# Side-chain swaps in a nanobody against S-adenosylmethionine decarboxylase

Target, S-adenosylmethionine decarboxylase from Bacteroidota: MSNIYKEGLHILATLKEVAMDKLSTYESFALLIQALITAHDLKDLGSVFHNFEGGGFTAVVCLSESHISIHTWPEYALLNMDIYLSNFSRVNDAVVEQLFAALQDYFGGVVHDLVKVKR

Starting nanobody, numbered sequentially along the chain: QVQLQESGGGLVQAGGSLRVSCAASGRTEIPITFAWFRQAPGKEREFLAAMNVARKANYGDSVRGRFTISRDYAKNSVDLQLDGLRPEDTAVYYCAATLGNPKTVSESEFEYWGQGTQVTVSS

The two are predicted to dock like this:
Amino acid sequence: MSNIYKEGLHILATLKEVAMDKLSTYESFALLIQALITAHDLKDLGSVFHNFEGGGFTAVVCLSESHISIHTWPEYALLNMDIYLSNFSRVNDAVVEQLFAALQDYFGGVVHDLVKVKR
Amino acid sequence: QVQLQESGGGLVQAGGSLRVSCAASGRTEIPITFAWFRQAPGKEREFLAAMNVARKANYGDSVRGRFTISRDYAKNSVDLQLDGLRPEDTAVYYCAATLGNPKTVSESEFEYWGQGTQVTVSS
Repeated sequence: MSNIYKEGLHILATLKEVAMDKLSTYESFALLIQALITAHDLKDLGSVFHNFEGGGFTAVVCLSESHISIHTWPEYALLNMDIYLSNFSRVNDAVVEQLFAALQDYFGGVVHDLVKVKR
Repeated sequence: QVQLQESGGGLVQAGGSLRVSCAASGRTEIPITFAWFRQAPGKEREFLAAMNVARKANYGDSVRGRFTISRDYAKNSVDLQLDGLRPEDTAVYYCAATLGNPKTVSESEFEYWGQGTQVTVSS
């Protein structure tokens, strides 16, 4: 057993040119993200989803292995996201990449300001 | 509730290829796992392939290497590419889905079923 802190993968990105119907309300996103959490054997410790009046949503998913967040901006046809999973009990770097790919496929659009860091 | 609709079946010559598709609809749920089964006349329903929402795929022994399952997140759909078709592949092809992530791929694990699409392979 290793007692050395193993850095996790943190992906931050903006998706631009995203269709309005994907940005306006959280319900479809929430269904997808909960299914992905289950399929990857992640544990949801609590999630907050909020639809803004006039369109747009924000979401934070608290996981035992860190978190996922989304904030949409329909006015600008974009969203900001981050996905961070720790590598304490298992290596999750591939899961971070797979979650990002799944969400990119779901939202569509063009990837901007992509940053991948280990921490 | 989830409703499943298959498409893409038809008649094809032996050695040919065909793509069957399954679209899932529902306002309150999406499937975690899709599967394809088939049933030839007088035979039991046979497992072909399954894919969960994390794109982990499993294949039945009889079709491994010939059939490929894929999933589209935006459309909430699953496709099965059928390559190297043989007359014995003639069957009704069924899409199935579950809200679970089952370890085994028996038909009892799937609560939602499509109506089926006929695939006929001529010699």

All structures and swap outcomes were inferred from a model's predictions and its scoring of the interface, not measured.

Candidate 1. N52D and R55G in CDR2, with G100R in CDR3, ranked far lower than the template (the best design so far, here the starting nanobody). Binder R55 had formed a salt bridge with target D105, N52 had grazed target A39, and G100 had made no lasting contact. The candidate could not be placed reliably. Losing the charge pair may have contributed, but none of the swaps was isolated.

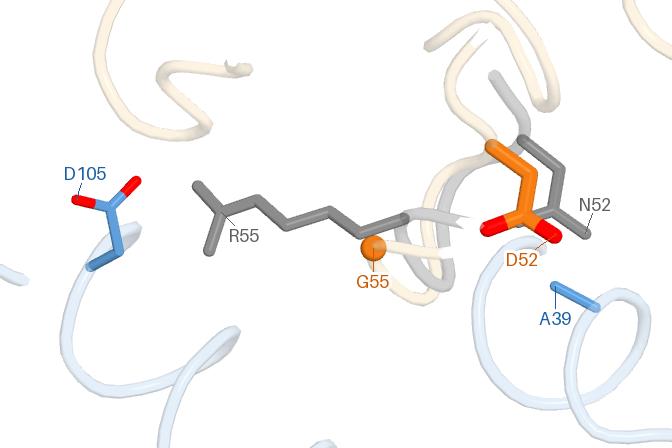
R55G and N52D with target A39 and D105, showing old side chains in gray, new ones in orange and target residues in blue. Here and below, any dashes link polar atoms that lie close in one sampled model; the text goes by what most predictions agree on, which may be fewer bonds.

Candidate 2. With T28Y and E29W in CDR1, the modelled interface deteriorated sharply. Both original residues had only brushed target L31. Y28 now rested against target E27 and L31, while W29 stayed at the fringe. The added contact did not pay off, perhaps because two bulky rings suited this loop poorly.

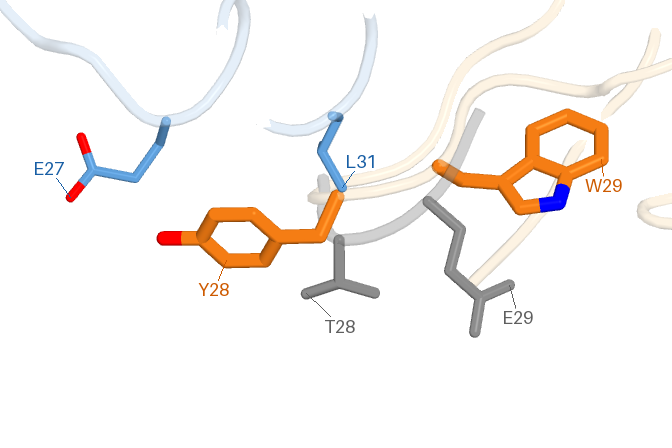
T28Y and E29W with target E27 and L31.

Candidate 3. The combination of I30R and I32V in CDR1 with A57T in CDR2 was superior by the score and became the template. R30 kept isoleucine's contacts with target L31 and L32, plausibly through its long aliphatic stem, but gave up A35. The smaller V32 held target A35 and T38 and added A39, suggesting a closer fit against the helix. Position 57 stayed clear of the target. The gain could not be assigned to one swap.

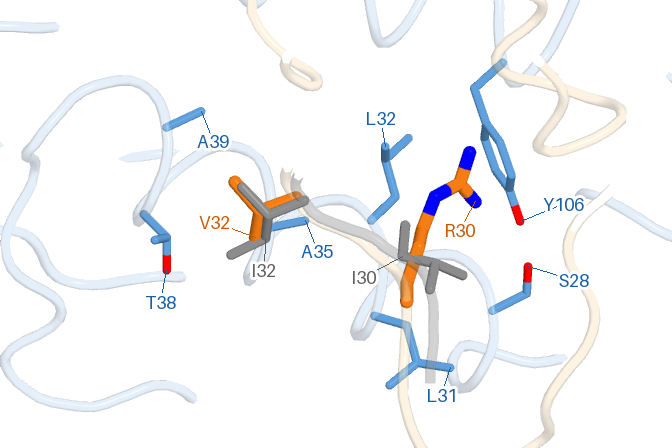
I30R and I32V with target L31, L32, A35, T38 and A39.

Candidate 4. R30P alone caused a large decrease in predicted affinity. Binder R30 had lain against target L31 and L32, whereas proline reached only L31. Its short ring probably covered less of this hydrophobic patch, and its restricted backbone may have reshaped CDR1.

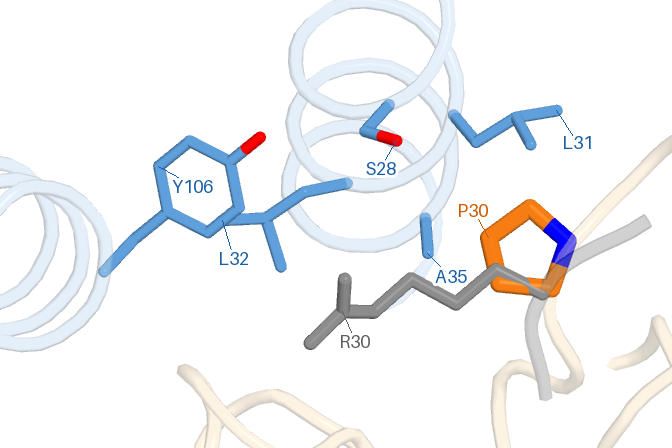
R30P with target L31, L32 and A35.

Candidate 5. The calculation strongly disfavored V32Y in CDR1. Valine had nestled against target A35, T38 and A39, but with tyrosine the model found no dependable binding arrangement. A surface of such short side chains lets a binder approach closely, which likely left room for valine or isoleucine but not for an aromatic ring.

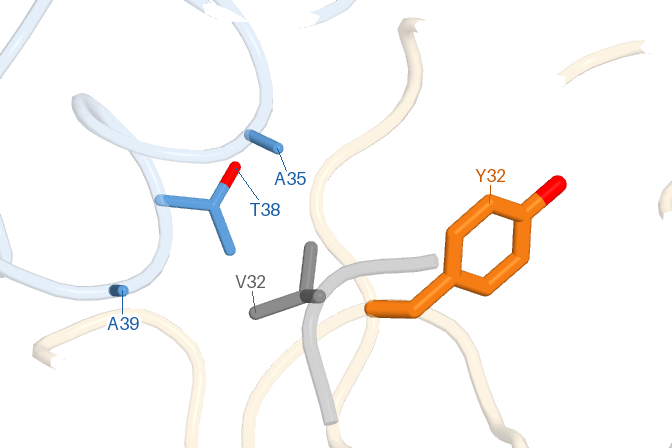
V32Y laid onto the earlier design's pose, with target A35, T38 and A39.

Candidate 6. Three CDR1 swaps, G26K, E29K and R30Q, together ranked lower than the template. Both lysines merely skimmed target L31, as their predecessors had. Q30 kept target L31 and L32 and regained A35, so lost contacts did not explain the decline. The loop's added positive charge was one untested possibility.

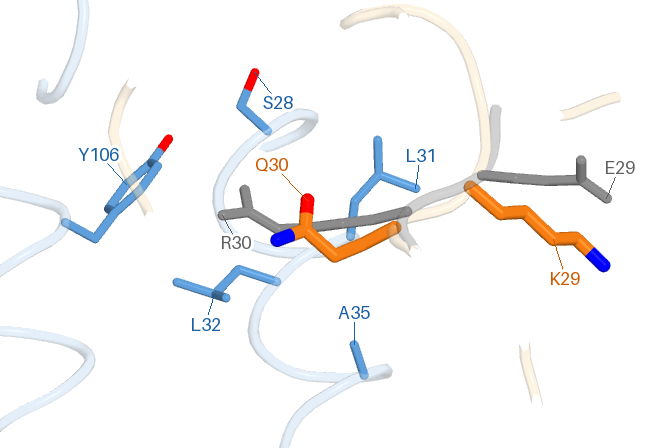
R30Q and E29K with target L31, L32 and A35.

Candidate 7. E29Y on its own was inferior by the score. Like glutamate, tyrosine made only glancing contact with target L31. The swap thus removed a charge without gaining useful hydrophobic packing, although the contacts gave no clear reason for the drop.

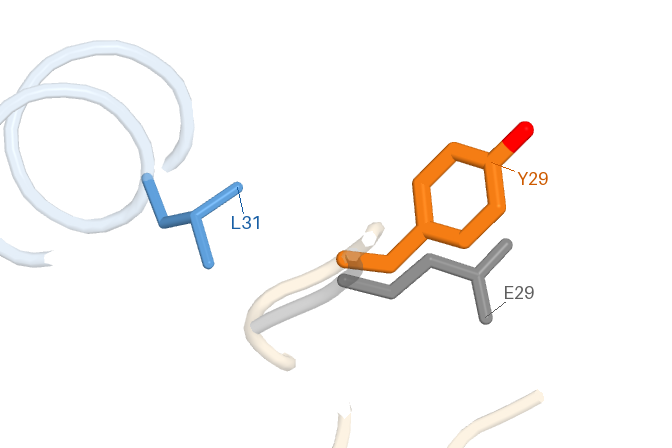
E29Y with target L31.

Candidate 8. Predicted affinity fell steeply with E29G. The marginal contact between binder position 29 and target L31 was unchanged. Since every replacement tried here, large or small, came in a lower-ranked candidate, glutamate may have helped through its charge or by supporting the shape of CDR1.

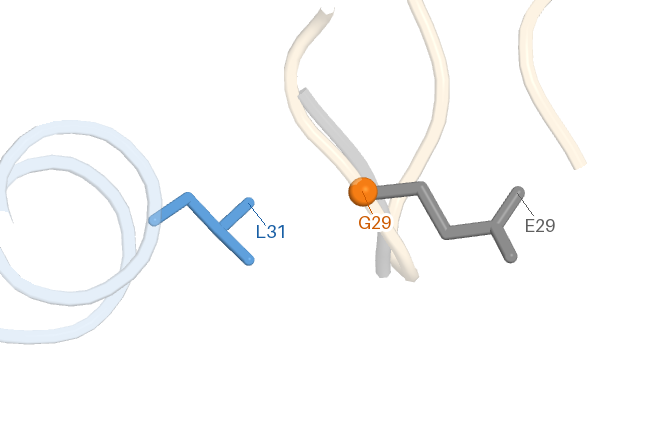
E29G with target L31.

Candidate 9. L99S in CDR3 left the ranking essentially unchanged, and the template was kept. Leucine and serine each made only faint contact with target T38. Exchanging a hydrophobic side chain for a small polar one mattered little, suggesting that this position contributed little packing.

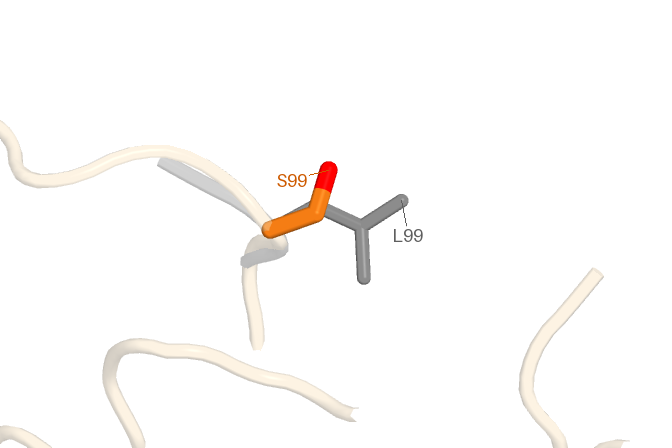
L99S, with no target residue close enough to be drawn.

Candidate 10. The modelled interface improved with F34M in CDR1, and this design became the template. Neither phenylalanine nor methionine consistently touched the target, so the contacts did not account for the gain. This position usually faces a nanobody's core, where a flexible methionine might have let the loop settle differently.

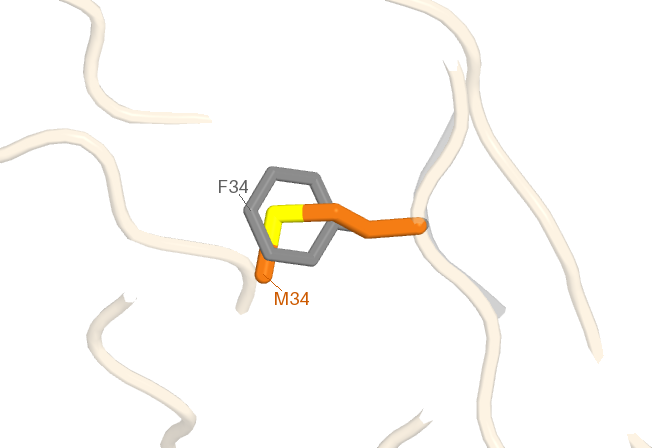
F34M, with no target residue close enough to be drawn.

Candidate 11. P31T, V53I and N101G, one in each CDR, were heavily disfavored by the calculation. In the template, binder P31 had brushed target A35, V53 had pressed against A35 and L36, and N101 had hydrogen-bonded to the backbone of A39. No trustworthy complex emerged. A looser CDR1, crowding at position 53 or the missing amide could each have been responsible.

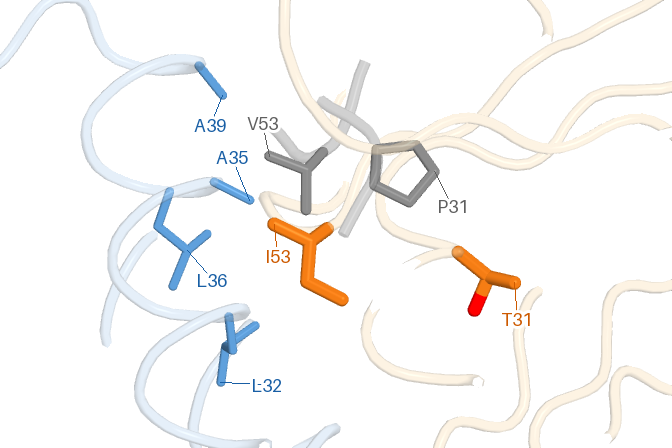
V53I and P31T with target A35, L36 and A39.

Candidate 12. With N52S and A54T in CDR2 and N101D in CDR3, predicted affinity decreased. S52 lost asparagine's light touch on target A39, while T54 sat against A39 and H40 as alanine had. D101 lost the hydrogen bond to the A39 backbone. Unlike asparagine, a charged aspartate side chain cannot donate to a backbone carbonyl, a plausible but unisolated cause.

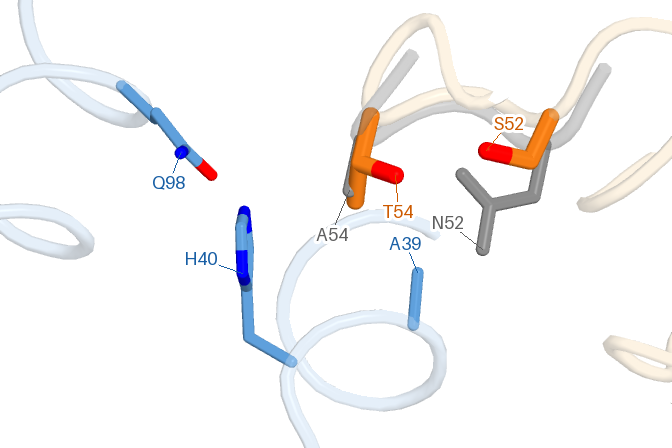
A54T and N52S with target A39 and H40.

Candidate 13. A design carrying R30I, R55G and the CDR3 swap T104S ranked below the template. The restored I30 again touched target L31, L32 and A35, and position 104 remained off the interface. G55 lost the salt bridge to target D105, the clearest loss, though the other swaps may have contributed. This complex could still be modelled, so R55G alone probably did not explain the collapse of candidate 1.

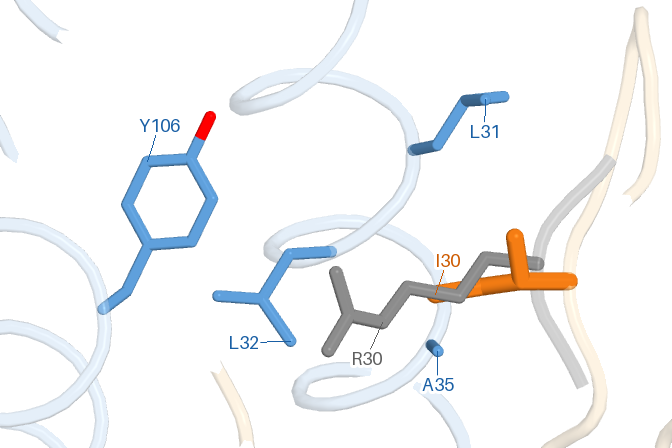
R30I with target L31, L32 and A35.

Candidate 14. Pairing A54P with N101V gave a design far inferior by the score. Binder A54 had lain against target A39 and H40, and N101 had bonded to the A39 backbone. The candidate had no convincing placement. Proline may have distorted the CDR2 turn, and valine's side chain cannot form hydrogen bonds, but their effects were not separated.

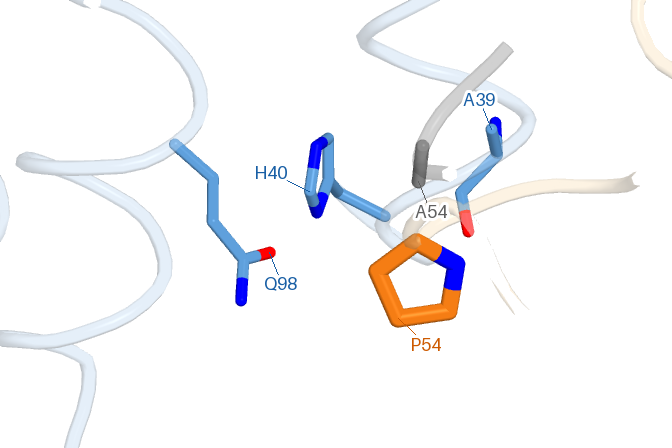
A54P laid onto the earlier design's pose, with target A39 and H40.

Candidate 15. F110Y, which added a hydroxyl in CDR3, was disfavored by the calculation. Neither ring made sustained contact with the target. Binder N101 even gained a hydrogen bond to the backbone of target T38, so the contacts left the decline unexplained.

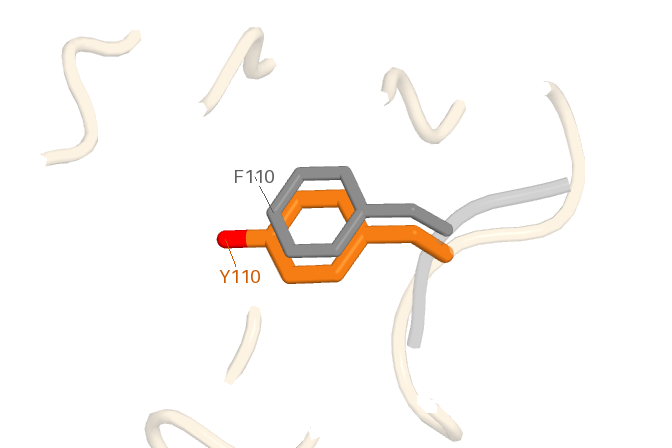
F110Y, with no target residue close enough to be drawn.

Candidate 16. P102I and E111D in CDR3 together increased predicted affinity and were carried into the template. Neither position engaged the target before or after. Binder N101, however, gained packing against target A39 and a hydrogen bond to the T38 backbone. Replacing the adjacent proline may have let it seat better, though E111D could have contributed. The new bond was probably not the whole explanation, since candidate 15 had it too.

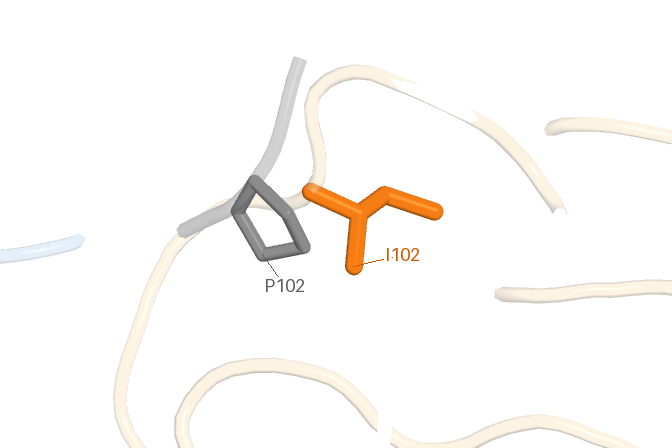
P102I, with no target residue close enough to be drawn.

Candidate 17. V53F in CDR2 with L99I in CDR3 made the modelled interface deteriorate markedly. F53 kept valine's contacts with target A35 and L36 and added L32, while position 99 still only grazed T38. Elsewhere, binder N101 gained a hydrogen bond to target D41, and framework A74 lost its backbone hydrogen bond to target K22. The ring may have shifted the nanobody on the helix, an inference consistent with the tolerance of position 99 to serine.

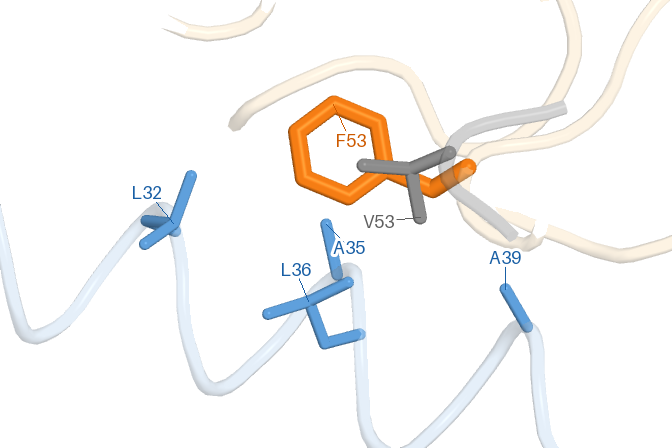
V53F with target L32, A35 and L36.

Candidate 18. G26S and P31G in CDR1, with N101P in CDR3, ranked much lower. Binder G26 and P31 had been marginal contacts of target L31 and A35, respectively. N101 had rested on target A39 and bonded to the backbone of both T38 and A39. The model could not settle on a complex. Proline has no hydrogen-bond donor, though altered CDR1 flexibility may also have mattered.

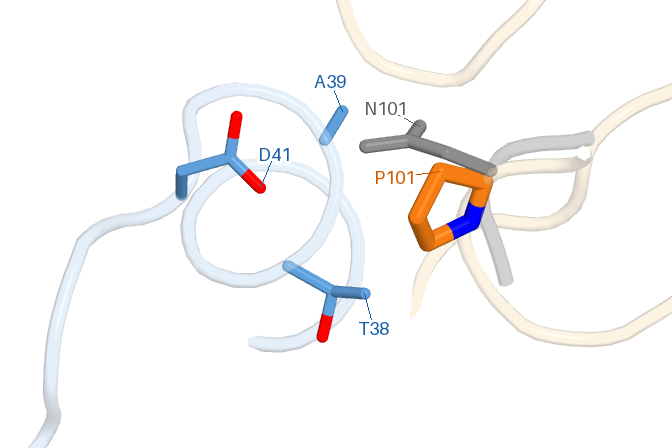
N101P laid onto the earlier design's pose, with target T38, A39 and D41.

The best design was candidate 16, which carried I30R, I32V, F34M, A57T, P102I and E111D. It ranked far higher than the starting nanobody, and its interface was predicted with confidence.

Final sequence: QVQLQESGGGLVQAGGSLRVSCAASGRTERPVTMAWFRQAPGKEREFLAAMNVARKTNYGDSVRGRFTISRDYAKNSVDLQLDGLRPEDTAVYYCAATLGNIKTVSESEFDYWGQGTQVTVSS

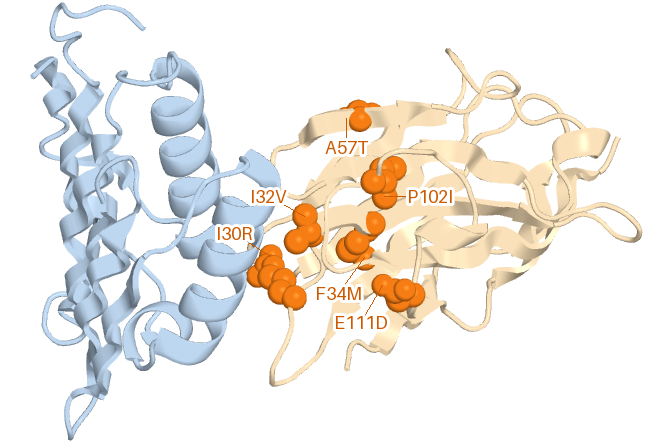
The whole final complex, with the target pale blue, the binder pale orange and side chains that differ from the start as orange spheres.

The predictions favored a close fit along the target helix spanning L31 to H40. At binder position 30, that meant a side chain long enough to cover target L31 and L32, as arginine did. Compact hydrophobic residues suited the rest: binder V32 against target A35, T38 and A39, V53 against A35 and L36, and A54 against H40.

Polar contacts flanked this patch. The favored design kept binder R55 paired with target D105, and the neutral amide of N101 at the backbone of T38 and A39. Every candidate replacing either ranked lower, though always alongside other swaps. Framework residues, never varied, also took part: binder Y73 lay against target L32, A102, D105 and Y106, while A74 touched Y106 and hydrogen-bonded through its backbone to K22.

The calculations argued against proline at binder position 30, an aromatic ring at 32 and probably 53, replacing E29, and tyrosine at 110. Extra contacts alone did not ensure a higher rank, while F34M and the P102I and E111D pair were favored without contacting the target.